Researcher: The target is ribosomal RNA small subunit methyltransferase G from Helicobacter, and the design is a 70-residue helical minibinder.

Target sequence: MRAKLDLFTHLLLEWGSVHNLSGAKNHQDIEHNIQDSLQVLDFIAPFKSCLDIGSGAGFPAIPLSLACSNARFILLEPNAKKVAFLHHVKLALNLNNLEIQRMRIEHVSPQSVLVDLITSRALMNAQNLIALSAPFLREQGHFLFYKGSHLRTEIACADHECHVYGKRVYFYSQRRDFA

Starting binder: MTLKEQFEFLFDKMWKAYEAGNKKEAMKYLFQVLDVLEAMEKENEENGIDQSEVYKLLDQLYDAQKIVLR

The two are predicted to dock like this:
């Protein structure tokens, strides 16, 4: 895993020098993003499939896919340049458990996918993320959103649904039925 | 040059750089092709034109990328 994370870091720096894909400018910023992606393994339940919404330059999905190589990951990213980068990472790191789709969550076909875990670090409001993605979550599955101190202004949530690591607040909550 | 003509020119440049063994130059042209396709997508949005051609060209570019940057 370490060697592949180092290669991922190299690719981020290389592509960032031309296109500024992630805002990260140096190894320290990238290292922080990797740690931020992986700390959730302290508290999340095992999963076999993950849908990542707004994958960007690969956080949190690429570090998680390397750590959870037996799980299937589907990455949704609407930006063509970010998708080009993610395709290159998949090829260079030989990530056979990764599927990349240039698509917004709003356009995913009903009943086309059902997963154990839905992740997002996107800036979309947490209530909107749930509303758009809940149909794709298995009954006993979880949402995992990478948020901050303002999570409670976005959604009413119980204390046990909020996992605090400094300024990062992870929203981790089981699926809620609409019926 | 039209955006479509710019795409064709830069796409050819990308392949020629790859054939010459110049992976860095090929990657630079890849980014320029992506810029042109993004401009085409924006122009279509502004003029109410569907994105089917842009998506087809993007798929073509992603397929080429698997060879060029390997």
């Amino acid at each position: 895993m370490r060697a592949k994370l180092d290669l991922f870091t190299h690719l981020l720096l290389e592509w960032g020098s031309v296109h500024n894909l992630s805002g990260a400018k140096n190894h320290q910023d990238i290292e922080h993003n990797i740690q931020d992606s992986l700390q959730v393994l302290d508290f999340i339940a095992p999963f076999k499939s993950c849908l990542d919404i707004g994958s960007g330059a690969g956080f949190p999905a690429i570090p998680l896919s390397l750590a959870c190589s037996n799980a299937r990951f589907i990455l949704l990213e609407p930006n063509a340049k970010k998708v080009a980068f993610l395709h290159h990472v998949k090829l260079a790191l030989n990530l056979n458990n990764l599927e990349i789709q240039r698509m917004r969550i709003e356009h995913v076909s009903p009943q086309s996918v059902l997963v154990d875990l839905i992740t997002s670090r996107a800036l979309m409001n947490a209530q909107n993320l749930i509303a758009l993605s809940a149909p794709f979550l298995r009954e006993q599955g979880h949402f995992l959103f990478y948020k901050g101190s303002h999570l409670r202004t976005e959604i009413a949530c119980a204390d046990h649904e909020c996992h605090v690591y400094g300024k990062r607040v992870y929203f981790y909550s089981q699926r809620r039925d609409f019926a | 040059m039209t955006l479509k003509e710019q795409f064709e020119f830069l796409f050819d440049k990308m392949w020629k750089a790859y054939e010459a063994g110049n992976k860095k130059e090929a990657m630079k042209y890849l980014f320029q092709v992506l810029d042109v396709l993004e401009a085409m997508e924006k122009e279509n949005e502004e003029n109410g034109i569907d994105q089917s051609e842009v998506y087809k060209l993007l798929d073509q570019l992603y397929d080429a990328q698997k060879i060029v940057l390997r």

Where does it sit?

Modeller: Its second and third helices lie against a mostly helical patch, including target W15, A80, K81 and A84. All structures and binding effects here are computed, not measured.

Researcher: Each replacement goes into the best binder so far, the parent. Helix 3's Q65 touches target A84 and hydrogen-bonds to its backbone. Does Q65Y improve affinity?

Modeller: No, predicted affinity drops sharply, and no reliable pose emerges. The ring may be too bulky here.

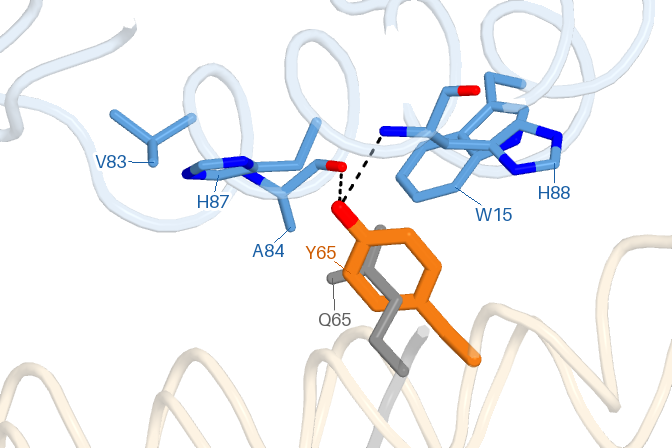
Q65Y near target W15, A84, H87 and H88, with the old side chain gray, the new one orange and target residues blue. Only one of the repeated predictions is pictured each time, with dashes for its possible hydrogen bonds; some don't hold up in repeat predictions, and the text doesn't count them.

Researcher: On helix 2, F31 rests against target W15, V18 and H19, and E38 forms a salt bridge with target K81. Is binding better or worse after F31T/E38Y?

Modeller: Much worse, as modelled, with no dependable placement. Losing either the aromatic cover or the charge pair could be responsible.

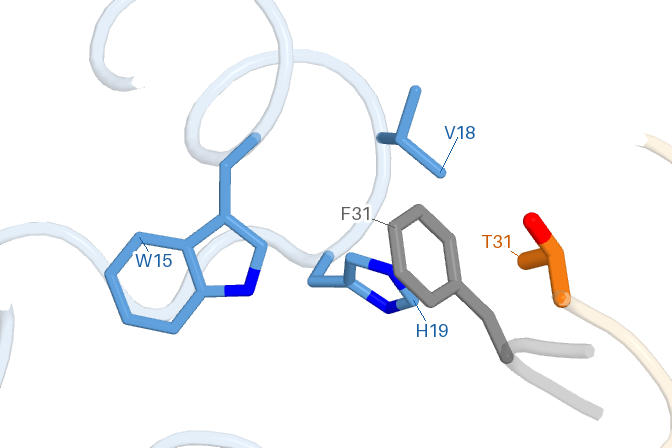
F31T beside target W15, V18 and H19.

Researcher: Helix 2's L30 grazes target W15, and the binder's terminal R70 contacts target L91. True or false: L30Y/R70V would outperform the parent.

Modeller: False, it is predicted to underperform. Y30 settles against W15 and binder K66 reaches L91, but V70 hardly meets L91. Neither replacement can be blamed alone.

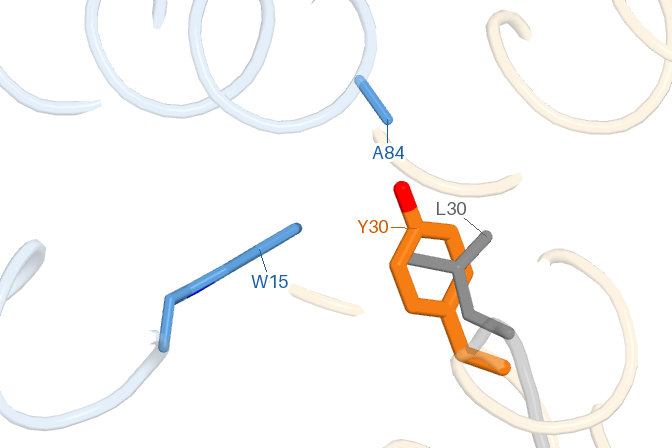
L30Y beside target W15 and A84.

Researcher: Helix 2's L34 lies against target A80 and K81, and helix 3's L69 against target W15 and H88. Is L34E/L69Y likely to make the binder stickier?

Modeller: No, far less sticky by prediction, with no trustworthy pose. Burying a charge or crowding in a ring could explain it.

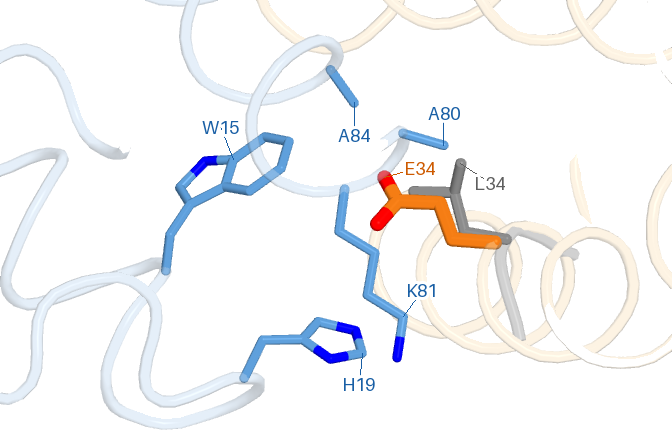
L34E, laid onto the parent's pose, near target A80, K81 and A84.

Researcher: Tell me whether L30F alone, replacing the leucine that skims target W15, improves affinity.

Modeller: No, predicted affinity is about steady, so the parent stays. F30 meets W15 more fully, apparently without net benefit.

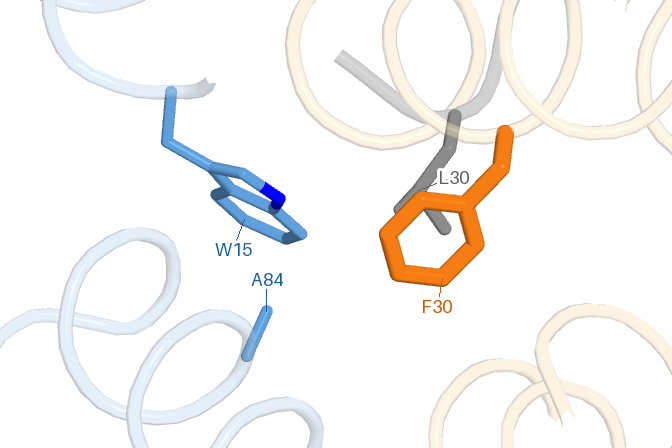
L30F beside target W15 and A84.

Researcher: On helix 3, L58 contacts target A80 and R102, while Y62 touches target V83, A84 and H87 and hydrogen-bonds to A80's backbone. Better or worse after L58Q/Y62Q?

Modeller: Worse, the prediction says. Q58 only brushes R102, and Q62 keeps just H87. Glutamines probably cover this largely nonpolar surface poorly.

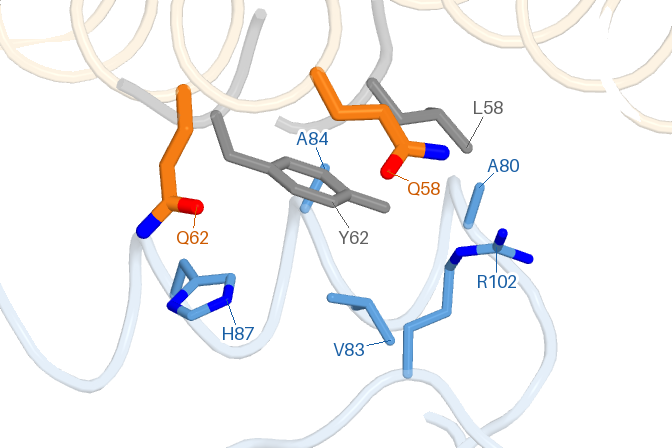
L58Q/Y62Q among target A80, V83, A84, H87 and R102.

Researcher: True or false: L34A, shortening the leucine against target A80 and K81, would beat the parent.

Modeller: False, it is expected to bind more weakly. A34 keeps those neighbours, binder K24 gains a salt bridge with target E14, and binder F31 reaches target A84 and F85. Those gains presumably cannot repay the lost hydrophobic volume.

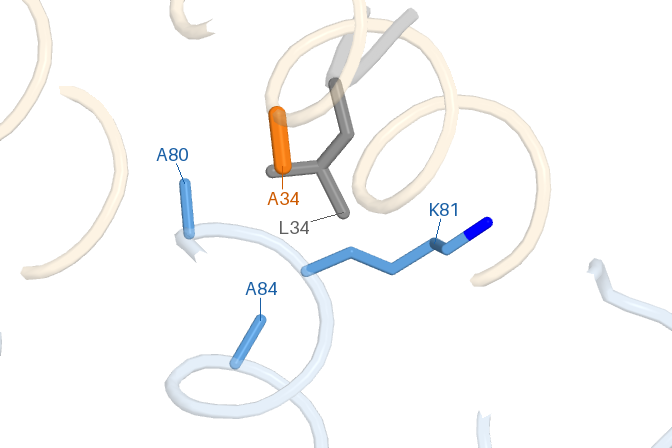
L34A beside target A80, K81 and A84.

Researcher: Next to that same leucine, binder D35 pairs with target K81. Is L34Q/D35Q likely to be stickier?

Modeller: No, computed binding is far weaker, and the placement becomes uncertain. A hydrophobic side chain and a salt bridge go together, so either loss could matter.

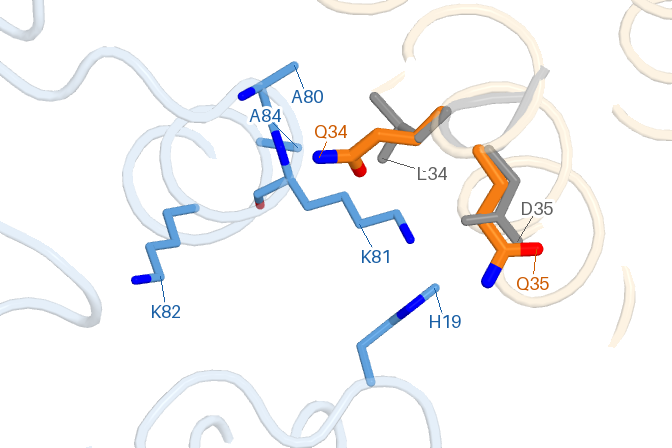
L34Q/D35Q, laid onto the parent's pose, near target H19, A80 and K81.

Researcher: Does Q65A, removing the glutamine bonded to target A84's backbone, improve affinity?

Modeller: No, predicted affinity falls steeply, leaving no convincing pose. With tyrosine also disfavored, this spot may need reach without a bulky ring.

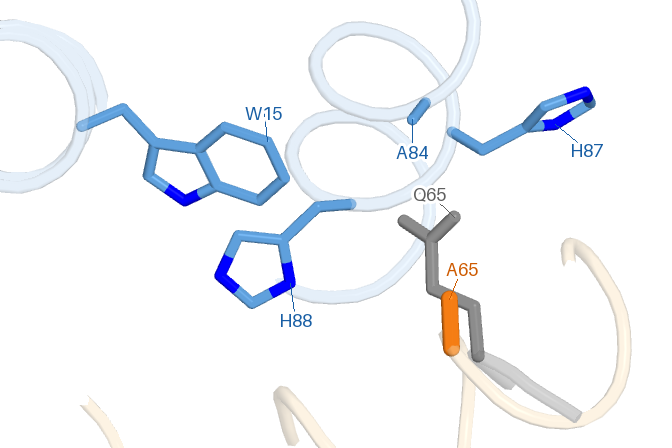
Q65A near target W15, A84, H87 and H88.

Researcher: On helix 2, K23 has no consistent partner and M27 leans on target W15. Better or worse after K23R/M27I?

Modeller: Much better in the prediction, and this design becomes the parent. R23 lies along target E14, forms a salt bridge with it and hydrogen-bonds to target H88. I27 contacts target E14, W15 and V18. Elsewhere, binder K66 gains target L91, while binder Y62 loses its backbone hydrogen bond. Arginine's broad charged group may link the two target helices while isoleucine fills in alongside, but their contributions aren't separated.

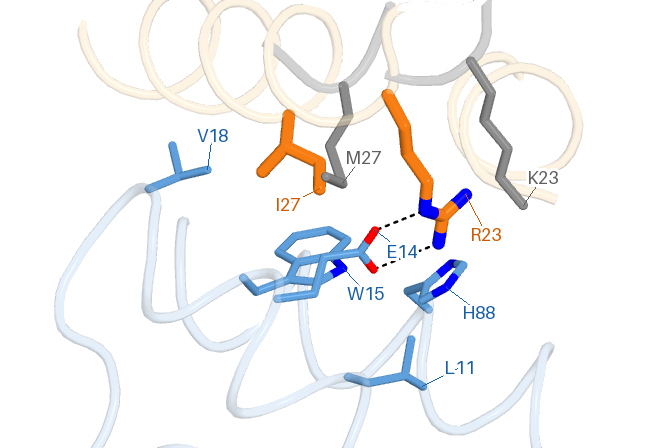
K23R/M27I among target L11, E14, W15, V18 and H88.

Researcher: Binder Q65 still touches and hydrogen-bonds to target A84. True or false: Q65M would outperform this parent.

Modeller: True, it is predicted to, and it is carried forward. M65 stays against A84 without the hydrogen bond. Given the alanine and tyrosine results, a flexible chain of about glutamine's length seems to matter more than that bond.

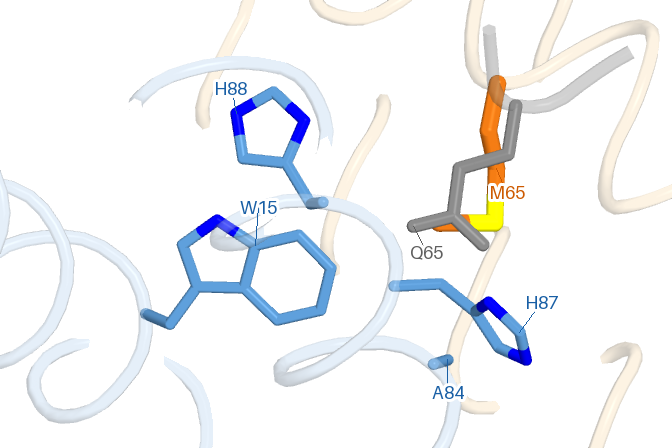
Q65M near target W15, A84, H87 and H88.

Researcher: Helix 3's K66 now rests on target L91. Is K66L likely to make the binder stickier?

Modeller: No, less sticky as modelled. L66 still meets L91, so the contacts don't explain the decline.

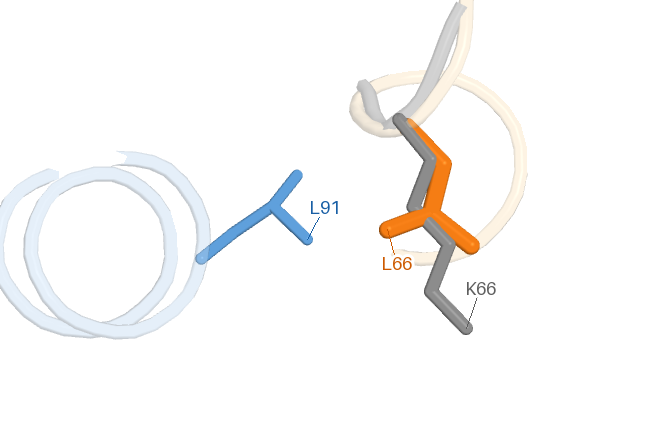
K66L beside target L91.

Researcher: Neither helix 1's F11 nor the terminal R70 holds a target contact in this parent. Does F11Y/R70A improve affinity?

Modeller: No, computed affinity is roughly unchanged, and the parent stays. Binder E38 gains a hydrogen bond to target A80's backbone, but neither new residue engages the target, which probably explains the tolerance.

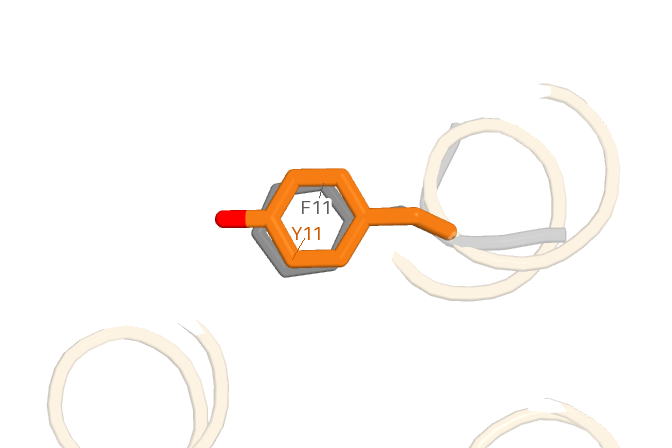
F11Y, with no target residue close enough to draw.

Researcher: Would binding be better or worse after L34I, at the leucine facing target A80 and K81?

Modeller: Neither, it is predicted to be similar, so leucine remains. I34 keeps the same partners, and binder L69 picks up target H88. A nonpolar side chain of equal size appears to serve as well.

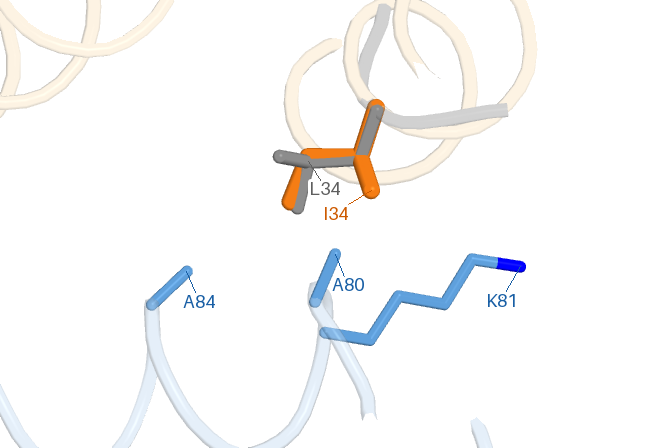
L34I beside target A80, K81 and A84.

Researcher: Binder R23 links target E14 and H88. True or false: R23Y would outperform the parent.

Modeller: False, it is expected to underperform badly. Y23 scarcely reaches E14, and the salt bridge and the bond to H88 disappear. This single replacement suggests that arginine's charge and reach matter in their own right.

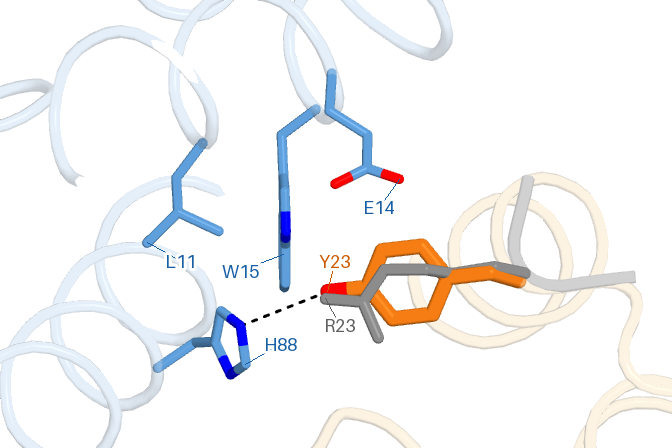
R23Y near target L11, E14, W15 and H88.

Researcher: On helix 2, F31 covers target W15, V18, H19 and K81, and E41 forms a salt bridge with target R102. Is F31H/E41Q likely to be stickier?

Modeller: No, far less sticky by prediction, and the binder shifts. H31 keeps W15, V18 and H19, hydrogen-bonding to the last. Q41 trades R102 for contact with target N79 and backbone bonds to target P78 and A80. Binder L34, D35 and E38 find new partners, but binder R23 and K24 lose target E14 and V18, respectively. The added hydrogen bonds seemingly cannot offset the lost salt bridges and more polar ring, though either replacement could drive this.

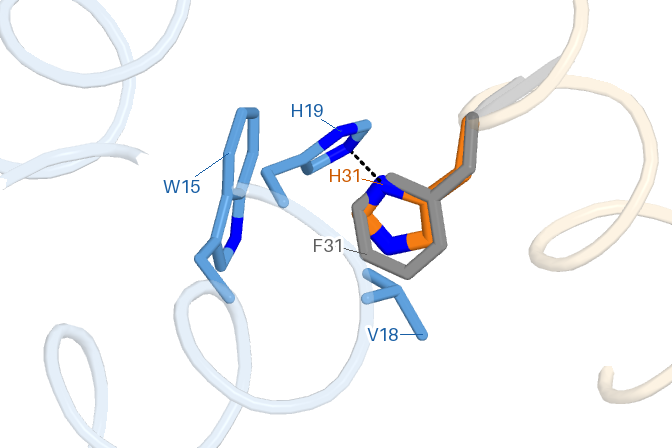
F31H near target W15, V18 and H19, with the parent laid onto the new pose.

Researcher: In this parent, L30 sits against target W15. Tell me whether L30A improves affinity.

Modeller: No, predicted affinity drops greatly. A30 loses touch with the target, although binder M65 now reaches W15. Since phenylalanine is tolerated in the starting design, this position probably needs at least leucine's bulk.

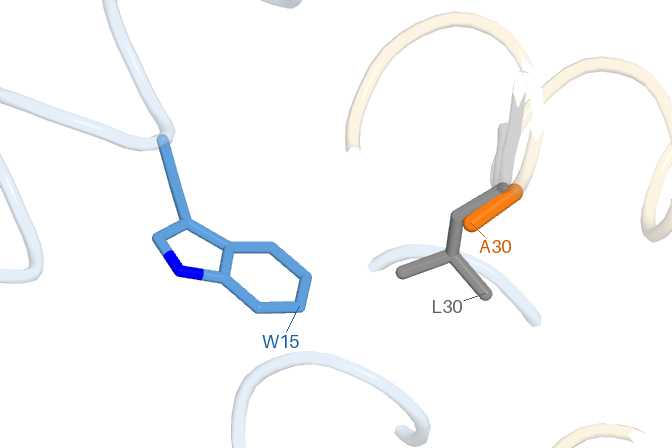
L30A beside target W15.

Researcher: Which design is best overall?

Modeller: K23R/M27I/Q65M, predicted to bind far better than the start, with a confidently modelled interface.

Final binder: MTLKEQFEFLFDKMWKAYEAGNRKEAIKYLFQVLDVLEAMEKENEENGIDQSEVYKLLDQLYDAMKIVLR

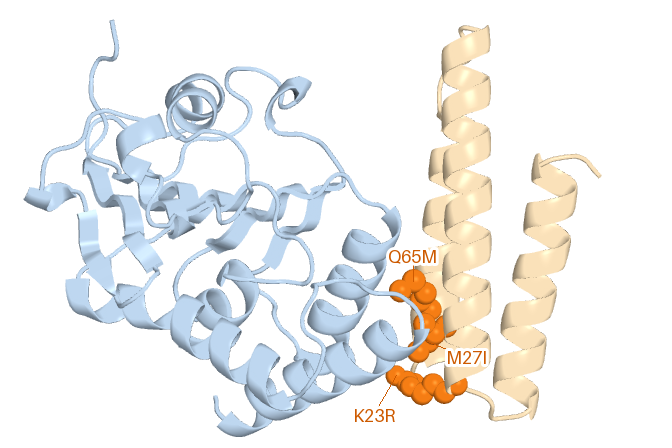
The final complex, with the target pale blue, the binder pale orange and side chains that differ from the start as orange spheres.

Researcher: What does this target want from a binder?

Modeller: The predictions favor nonpolar cover around target W15, supplied by binder I27, L30, F31 and L69, with arginine at binder position 23 linking target E14 and H88. They favor leucine or isoleucine at 34 against target A80 and K81, and flexible methionine at 65 over target A84.

They also support keeping binder Y62 against target H87, and acidic D35 and E41 opposite target K81 and R102. The evidence for these, as for binder I27, F31 and L69, comes only from paired replacements.

They disfavor alanine at binder positions 30, 34 or 65, tyrosine at 23 or 65, and leucine at 66. Designs that put polar residues in place of the hydrophobic contacts are also predicted to bind more weakly, even when new hydrogen bonds appear.